# Antibody variants against the clostridial Veg protein

The target is the Veg protein from Clostridia: MEKMNVLDSIKRNIEDHLGEKVVLKANSGRKRVVVNNGIIEKTYPSIFVVRLESDTQRKVSYSYSDVLTKTVQLVFAV

The starting antibody Fv, numbered sequentially along each chain, is: VH: QVQLQESGPGLVKPSQTLSLTCSFSGFSLSEVFAAVGWIRQPSGKGLEWLAHIDFLGDTDYNPSLKSRLTISKDTSKNQVSLKITSVTAADTAVYFCARGYYGVTILYSWGQGTLVTVSS VL: DIQMTQSTSSLSASVGDRVTITCRASQSIYGLLNWYQQKPGKAVKLLIYWASNLRSGVPSRFSGSGSGTDYTLTISSLQQEDFATYFCQQHDELPATFGQGTKLEIK

Predicted starting complex, target first:
């Protein structure tokens, strides 16, 4: 694996957590922070889908570059 | 098992540079989301967050220390270092390193700490 | 900087008691608050991250709650090993800041 392939490393990490619980923080950069509990429901080549617990099974999607840029931050169970 | 250990000089004279090293095992800073942070605790006082560095090489510093801090990593050696320039008695504390998380301060695993005394 | 206040610096309790430790932020922190346990001679332990998420391996008698500026750590039935100092910590804004700590002592 080449050093410059950080995005693929993020993708693989999220794929390895398919079906697992996650806590996510989404930042708007305007002091609008949303913290949600969810499950990594599906992964696709450029995006992944999180099923949220708090809002009647709503789903949200993010790109792997959203994780790289910290637009969304994921914390898996530790 | 994650383990972190701080090493430092024990005693530093005022105006000198304090250098600390965190050596760790059980994880690597090449791992996605990995980070290491530094925290200090003056005797009988609360904890003060100092800095962190993550798997991307992104760094954040406590602004109250006015750029006296430099954090760096050596991923291949599983080491993170912190330098604090121009130390005073106010820098006397137990210094901890901790396994953190990229972009936020969640400090999962801490070292035992190393005491640094700044004394003339 | 966001100031974190633990209004009680020391708290006496007996084994079996329900204990609540409070933490107040100087502004809303949106649940971005962690709780830590510190004992002399031991590594600091993360108990709760982001207000209410229990770290794996932490006993279920620990729980966290709160929103906005007001947060609590609850120990539902105090055990001998729970006598320690407890710190809250926020990371809504840099720098991450800690409360002064609440020392939980044997009555």
């Amino acid at each position: 694996m080449e050093k410059m392939n950080v995005l693929d490393s993020i993708k693989r990490n999220i794929e390895d957590h398919l079906g697992e619980k996650v806590v996510l923080k989404a930042n708007s950069g305007r002091k609008r922070v949303v913290v949600n509990n969810g499950i990594i429901e599906k992964t696709y080549p450029s995006i992944f889908v999180v099923r949220l617990e708090s809002d009647t099974q709503r789903k949200v999607s993010y790109s792997y570059s959203d994780v790289l840029t910290k637009t969304v931050q994921l914390v898996f169970a530790v | 098992q994650v383990q972190l250990q701080e090493s430092g000089p024990g005693l530093v004279k005022p105006s000198q540079t304090l250098s600390l090293t965190c050596s760790f095992s059980g994880f690597s800073l090449s791992e996605v989301f990995a980070a290491v942070g530094w925290i200090r605790q003056p005797s009988g006082k609360g904890l003060e967050w100092l800095a962190h560095i993550d798997f991307l090489g992104d760094t954040d510093y406590n602004p109250s220390l006015k750029s006296r801090l430099t954090i760096s990593k050596d991923t291949s050696k599983n080491q993170v270092s912190l330098k604090i320039t121009s130390v005073t008695a106010a820098d006397t504390a137990v210094y901890f390193c901790a396994r953190g998380y990229y972009g936020v301060t969640i400090l999962y695993s801490w070292g035992q700490g190393t005491l640094v005394t700044v004394s003339s | 900087d966001i100031q974190m206040t633990q209004s009680t610096s020391s708290l006496s309790a007996s084994v079996g008691d329900r204990v609540t430790i409070t933490c107040r932020a100087s502004q809303s922190i949106y649940g971005l608050l962690n709780w830590y346990q510190q004992k002399p001679g031991k590594a600091v332990k993360l108990l709760i991250y982001w207000a209410s998420n229990l770290r794996s391996g932490v006993p279920s008698r620990f729980s966290g709650s709160g929103s906005g500026t007001d947060y609590t750590l609850t120990i539902s039935s105090l055990q001998q090993e729970d006598f320690a100092t407890y710190f809250c910590q926020q990371h809504d804004e840099l720098p991450a800041t800690f409360g002064q700590g609440t020392k939980l002592e044997i009555k």

All structures and binding outcomes here are computer predictions, not measurements.

## 1. Heavy Gly103Gln

Q: Would the binder be predicted to bind better or worse after heavy Gly103Gln?

A: Neither, it should be similar. This CDR-H3 glycine hydrogen-bonds to target Gln73 through its backbone. Glutamine also bonds to that residue and rests against target Lys70, but the added contact brings no evident advantage. The starting design remains the parent sequence, on which the next edit is made.

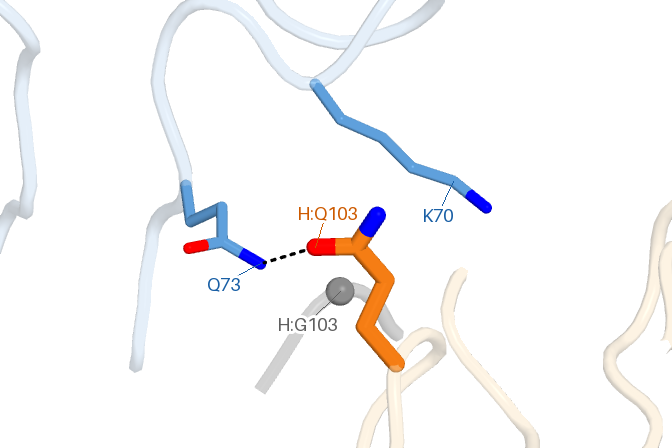
Heavy Gly103Gln beside target Lys70 and Gln73, with the old residue in gray, the new one in orange and the target's residues in blue. Throughout, dashed lines are the polar contacts of just the one model drawn; a bond that most other predictions lack is treated as absent in the text.

## 2. Heavy Tyr101Ile

Q: How would predicted binding shift if the binder took on heavy Tyr101Ile?

A: It would probably not shift. The CDR-H3 tyrosine lies against target Leu74 and Val75 and hydrogen-bonds to the backbone of the former. Isoleucine keeps only the Val75 contact, though a new hydrogen bond from light Asn53 to target Asn37 may compensate. The edit is not kept.

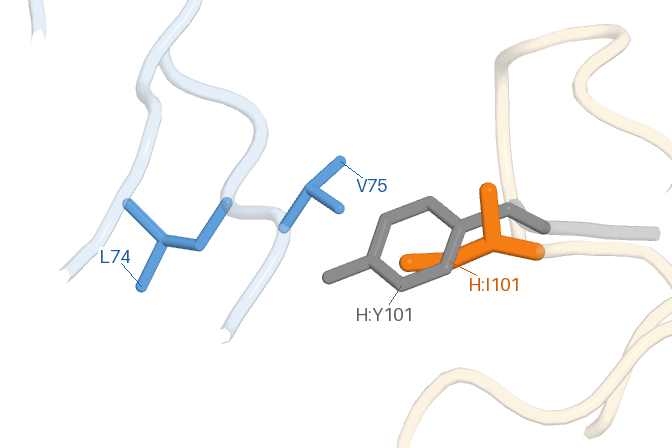
Heavy Tyr101Ile with target Leu74 and Val75.

## 3. Heavy Val32Phe

Q: Does heavy Val32Phe weaken predicted binding?

A: Yes, it does. Valine in CDR-H1 nestles against Ser9, Ile10 and Asn13 on a target helix. Phenylalanine touches target Val6 and Ser9 instead, giving up the other two, which suggests that the ring is too large for the spot valine occupies. Valine stays.

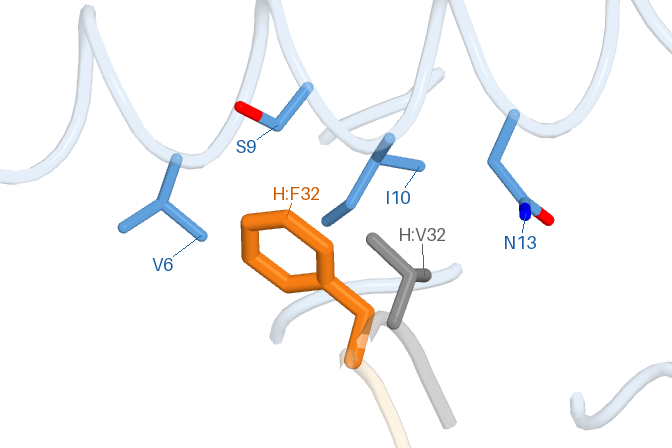
Heavy Val32Phe with target Val6, Ser9, Ile10 and Asn13.

## 4. Light Asn53Arg

Q: How does light Asn53Arg alter the way the binder recognises the target?

A: Recognition is predicted to be unchanged. The CDR-L2 asparagine only grazes target Val23 and Asn37, whereas arginine forms a hydrogen bond to the latter. Nearby, light Tyr49 trades target Val75 for Val78. These changes appear to yield no net gain, and the parent sequence stands.

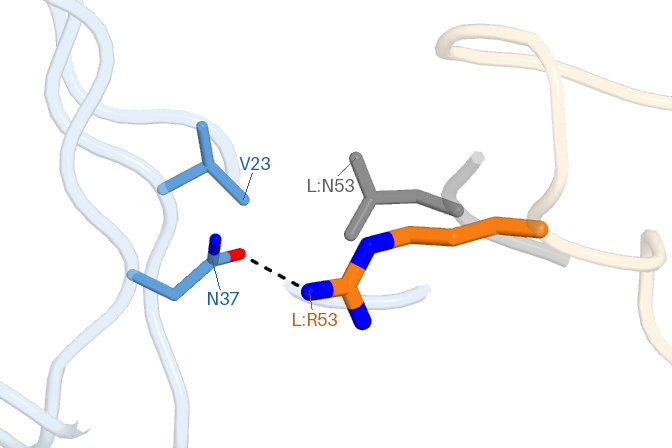
Light Asn53Arg with target Val23 and Asn37.

## 5. Heavy Phe55Trp

Q: True or false: heavy Phe55Trp makes the antibody a weaker binder in the prediction.

A: False, it is predicted to become stronger. Phenylalanine in CDR-H2 scarcely reaches target Val6, while tryptophan presses against both Val6 and Ile10. The larger ring probably covers more of the helix's hydrophobic face. Elsewhere, light Tyr49 gains target Val78 and heavy Phe33 loses target Phe76, but both shifts also occur in variant 1 without benefit. This variant becomes the parent sequence.

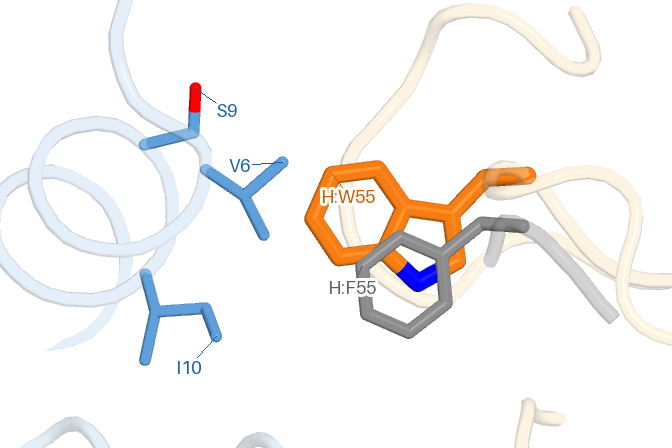
Heavy Phe55Trp with target Val6, Ser9 and Ile10.

## 6. Heavy Tyr101Thr

Q: Would the binder be expected to bind better or worse after heavy Tyr101Thr?

A: Neither, the prediction is much the same. Threonine makes no lasting contact with the target, so the tyrosine's packing against target Leu74 and Val75 and its backbone hydrogen bond are gone. Together with the isoleucine variant, this suggests that the ring contributes less than its contacts imply. The edit is not carried forward.

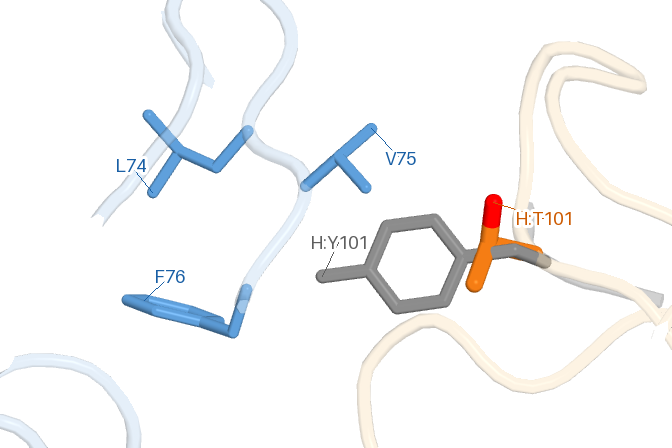
Heavy Tyr101Thr with target Leu74, Val75 and Phe76.

## 7. Heavy Tyr108Asn

Q: How would modelled binding shift if the binder took on heavy Tyr108Asn?

A: It would likely weaken. This CDR-H3 tyrosine leans on Val78, the last residue of the target sequence, which the short, polar asparagine hardly reaches. Heavy Tyr101 also loses its hydrogen bond to the backbone of target Leu74. Since variants 2 and 6 tolerate losing that bond, the missing hydrophobic cover is the likelier cause. Tyrosine is retained.

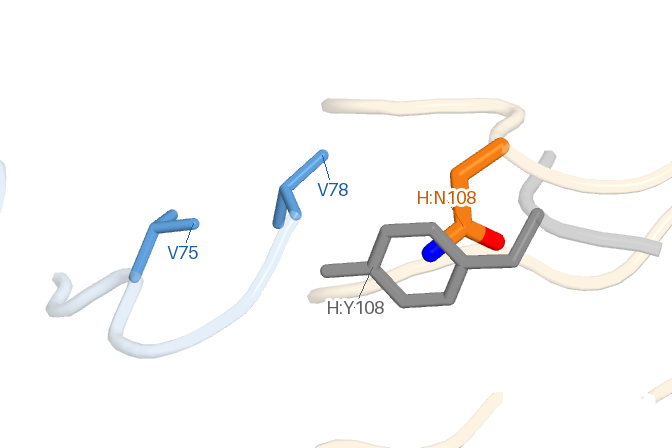
Heavy Tyr108Asn with target Val75 and Val78.

## 8. Heavy Ile106Lys

Q: Does heavy Ile106Lys weaken computed binding?

A: Yes, it does. Like isoleucine, lysine at this CDR-H3 position touches target Val75, and it adds a hydrogen bond to the backbone of target Phe76. However, target Val78 loses both its packing with light Tyr49 and its backbone hydrogen bond with light Ser56. A charge among these valines may unsettle the end of the target chain. The edit is dropped.

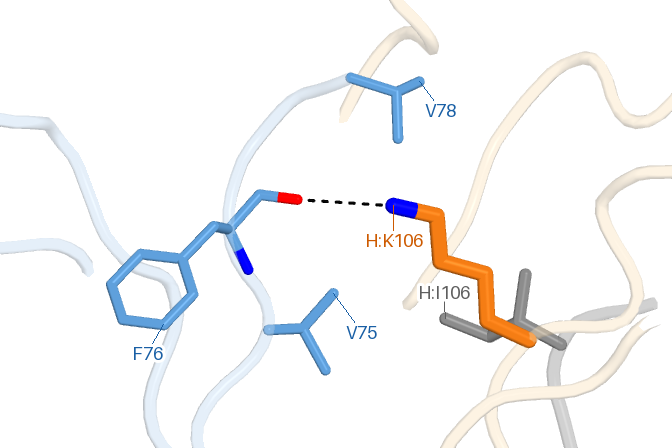
Heavy Ile106Lys with target Val75, Phe76 and Val78.

## 9. Heavy Phe33Met

Q: How does heavy Phe33Met alter recognition of the target?

A: Predicted recognition stays about the same. The CDR-H1 phenylalanine sits against target Ile10, Asn13 and Val67, while methionine only brushes them. The contacts do not explain why this costs so little, although both side chains are nonpolar. The parent sequence keeps phenylalanine.

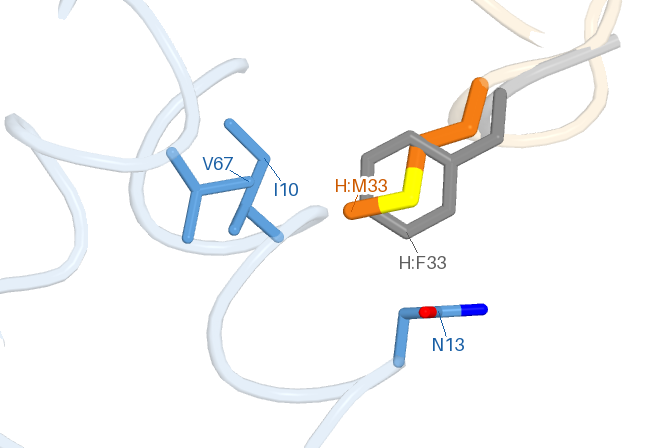
Heavy Phe33Met with target Ile10, Asn13 and Val67.

## 10. Light Trp50Tyr

Q: True or false: light Trp50Tyr lowers the binder's predicted affinity.

A: False, predicted affinity rises. Tryptophan in CDR-L2 contacts target Val23 and Val75, and tyrosine keeps both while adding Val35. The smaller ring may settle more easily on this cluster of valines in the target's strands. The edit joins heavy Phe55Trp in the parent sequence.

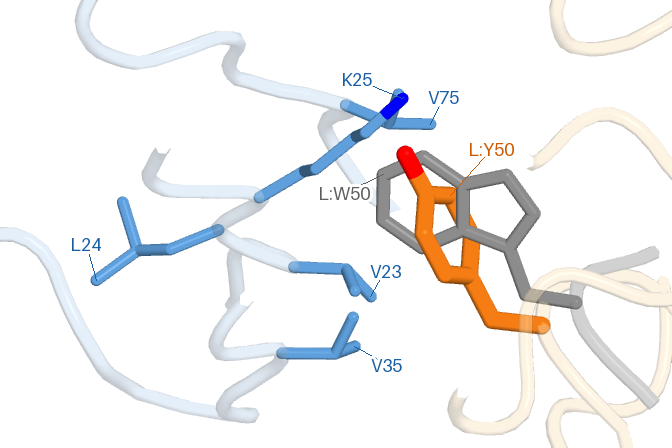
Light Trp50Tyr with target Val23, Leu24, Lys25, Val35 and Val75.

## 11. Heavy Val32Lys

Q: Would the binder be predicted to bind better or worse after heavy Val32Lys?

A: Far worse, apparently. The binder cannot be placed reliably on the target, so there are no new contacts to interpret. Valine fits against target Ser9, Ile10 and Asn13, and a long, charged lysine plausibly cannot. As with phenylalanine, the result points to limited room. Valine remains.

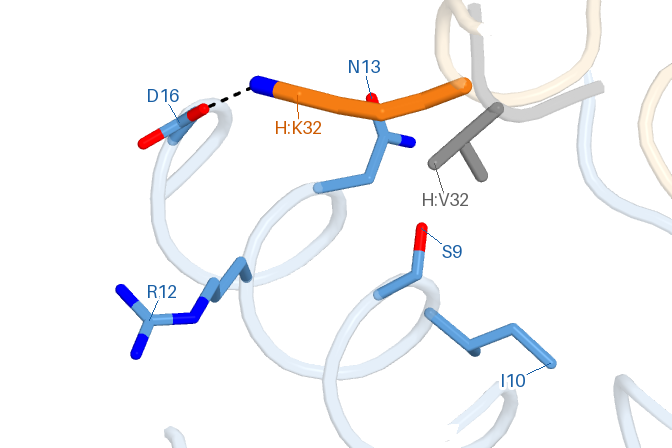
Heavy Val32Lys with target Ser9, Ile10, Arg12, Asn13 and Asp16.

## 12. Light Leu32Asp

Q: How would predicted binding shift if the binder took on light Leu32Asp?

A: It would probably hold steady. Leucine in CDR-L1 rests on target Lys25 and Val35, and aspartate replaces that packing with a salt bridge to the lysine. The attraction may only repay the lost packing and the cost of stripping water from two charges. The parent sequence is unchanged.

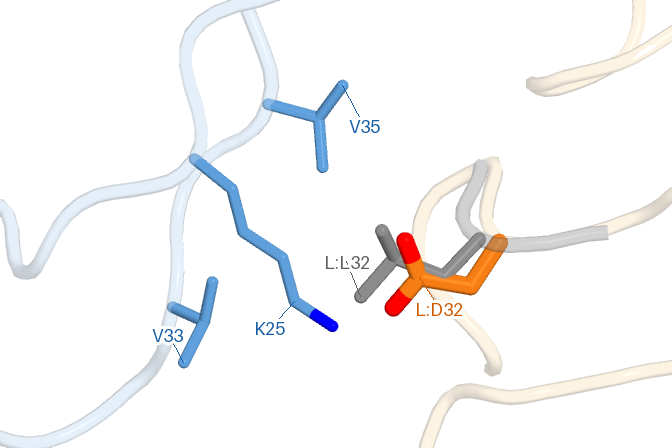
Light Leu32Asp with target Lys25, Val33 and Val35.

## 13. Heavy Trp55Leu

Q: Does heavy Trp55Leu weaken modelled binding?

A: Yes, it does. Leucine still meets target Val6 but no longer reaches Ile10. Of the three residues seen at this position, only tryptophan engages that isoleucine, and it fares best, so reach seems to matter as well as hydrophobicity. Tryptophan stays.

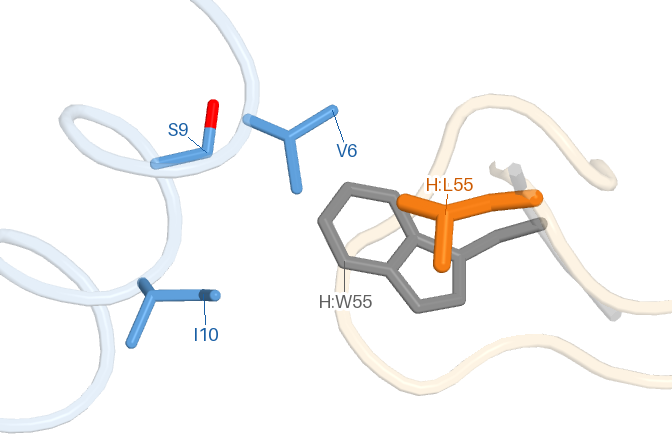
Heavy Trp55Leu with target Val6, Ser9 and Ile10.

## 14. Light His91Asp

Q: How does light His91Asp alter the way the binder recognises the target?

A: Recognition is expected to be unchanged. The CDR-L3 histidine makes only glancing contact with target Lys25. Aspartate hydrogen-bonds to it through the backbone, without forming the salt bridge its charge might suggest. Elsewhere, gains and losses may cancel: heavy Val104 picks up target Val75, for example, while light Tyr50 loses target Val35. The edit is left out.

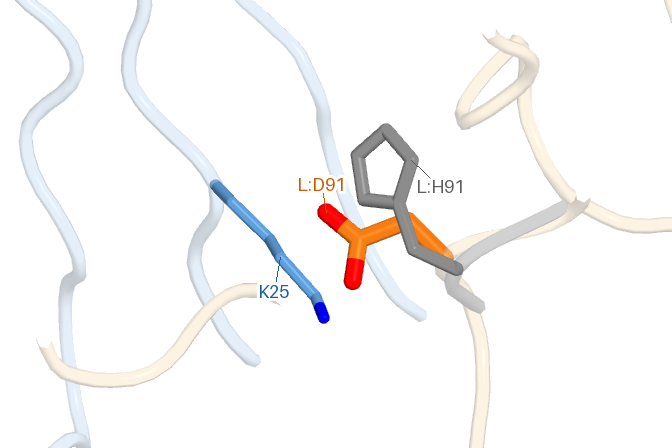
Light His91Asp with target Lys25.

## 15. Heavy Tyr102Phe

Q: True or false: heavy Tyr102Phe is predicted to make the antibody a weaker binder.

A: False, its computed binding strengthens. Tyrosine in CDR-H3 lies against target Lys70 and Gln73, whereas phenylalanine lies against Leu68 and Lys70. Removing the hydroxyl probably lets the ring favor the more hydrophobic surface of the leucine. The edit enters the parent sequence.

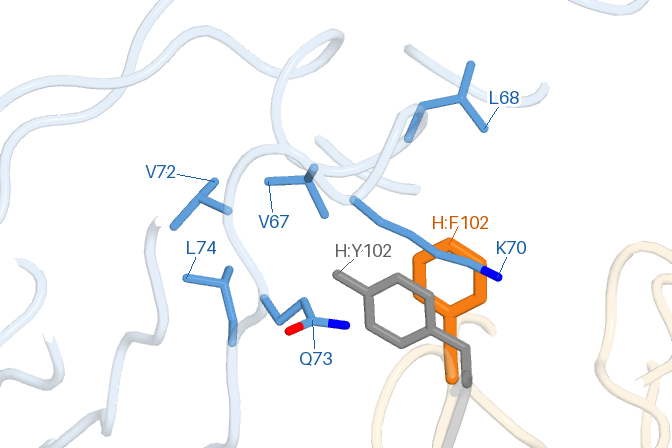
Heavy Tyr102Phe with target Val67, Leu68, Lys70 and Gln73.

## 16. Heavy Ile106Leu

Q: Would the binder be expected to bind better or worse after heavy Ile106Leu?

A: Better, by the prediction. Leucine keeps isoleucine's contact with target Val75 and also reaches Val78, so moving the side chain's branch seems to improve the fit. Alongside this, the hydrogen bond from heavy Tyr101 moves from the backbone of target Leu74 to that of Phe76, and light Asn53 bonds to target Asn37. This variant becomes the parent sequence.

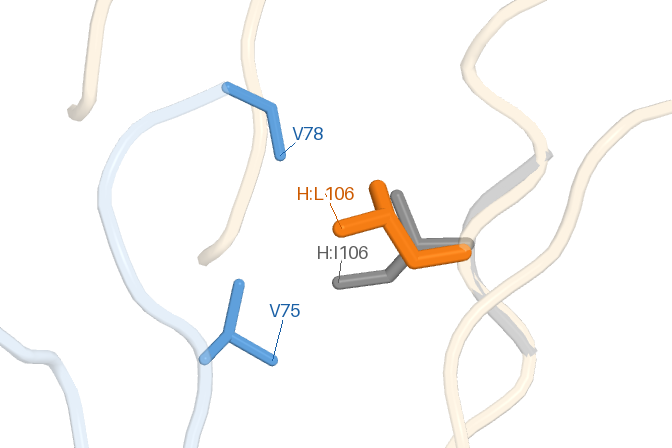
Heavy Ile106Leu with target Val75 and Val78.

## 17. Light Tyr30Leu

Q: How would computed binding shift if the binder took on light Tyr30Leu?

A: It would probably not shift. Both residues rest on target Val33 from CDR-L1, suggesting that an aliphatic side chain serves as well as a ring here. The parent sequence keeps tyrosine.

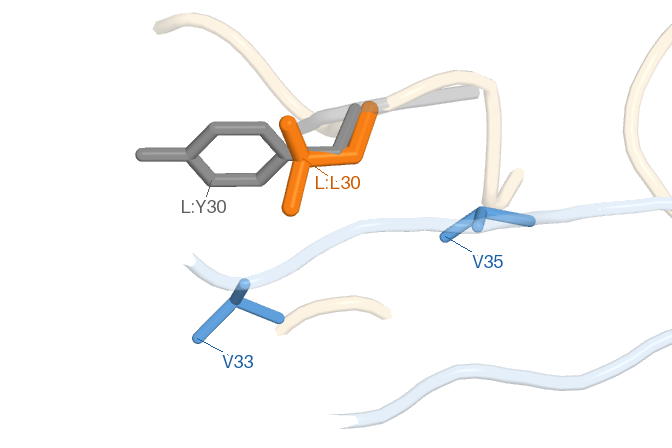
Light Tyr30Leu with target Val33 and Val35.

## 18. Heavy Phe33Tyr

Q: Does heavy Phe33Tyr weaken predicted binding?

A: Yes, by a large margin. In the parent sequence, phenylalanine sits among target Ile10, Asn13, Val67 and Leu74. Tyrosine gains a hydrogen bond to Asn13 but loses Ile10 and Leu74, and heavy Phe102 parts from target Leu68. Methionine's loose contact is tolerated in an earlier parent sequence, so the likelier problem is forcing a polar hydroxyl into a largely hydrophobic site. The edit is dropped.

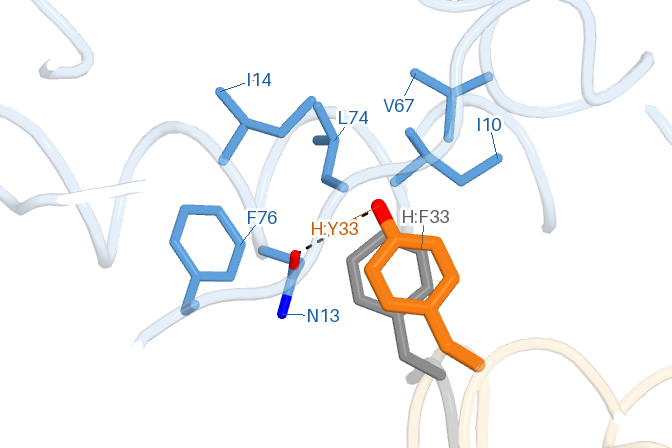
Heavy Phe33Tyr with target Ile10, Asn13, Val67 and Leu74.

## What this target wants from a binder

The best design overall is variant 16, which carries heavy Phe55Trp + heavy Tyr102Phe + heavy Ile106Leu + light Trp50Tyr. It is predicted to bind far better than the starting design, and its interface is modelled with confidence.

Its sequence is: VH: QVQLQESGPGLVKPSQTLSLTCSFSGFSLSEVFAAVGWIRQPSGKGLEWLAHIDWLGDTDYNPSLKSRLTISKDTSKNQVSLKITSVTAADTAVYFCARGYFGVTLLYSWGQGTLVTVSS VL: DIQMTQSTSSLSASVGDRVTITCRASQSIYGLLNWYQQKPGKAVKLLIYYASNLRSGVPSRFSGSGSGTDYTLTISSLQQEDFATYFCQQHDELPATFGQGTKLEIK

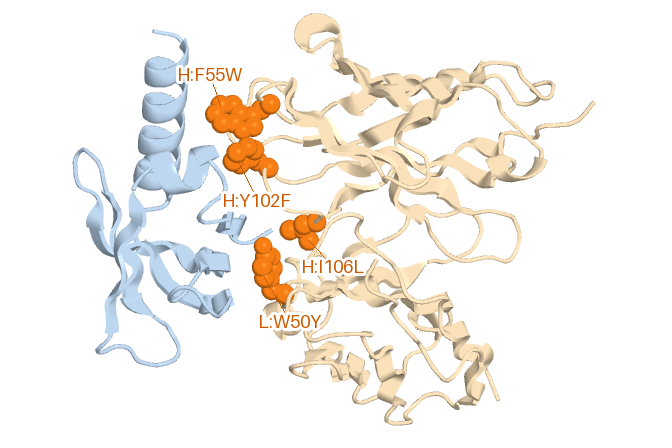
The whole final complex, with the target in pale blue, the binder in pale orange and the side chains that differ from the start as orange spheres.

The predictions favor closely fitted hydrophobic side chains on two target surfaces. On the helical surface, around target Val6, Ile10, Val67 and Leu68, they prefer a compact valine at heavy 32, a nonpolar phenylalanine or methionine at heavy 33, a broad tryptophan at heavy 55 and phenylalanine at heavy 102. On the strands and chain end, around target Val23, Val35, Val75 and Val78, they prefer tyrosine at light 50, leucine at heavy 106 and tyrosine at heavy 108.

Salt bridges from heavy Asp54 to target Lys70 and from light Asp92 to target Lys25 accompany this packing, although no variant tests their worth. Heavy 101 and 103 and light 30, 32, 53 and 91 accept the replacements tried with little predicted effect.

The predictions argue against bulk or lysine at heavy 32, a ring hydroxyl at heavy 33, lysine at heavy 106, a smaller side chain at heavy 55 and a short polar one at heavy 108. They give little reward for a new hydrogen bond or salt bridge alone, and favor keeping the target's hydrophobic patches snugly covered.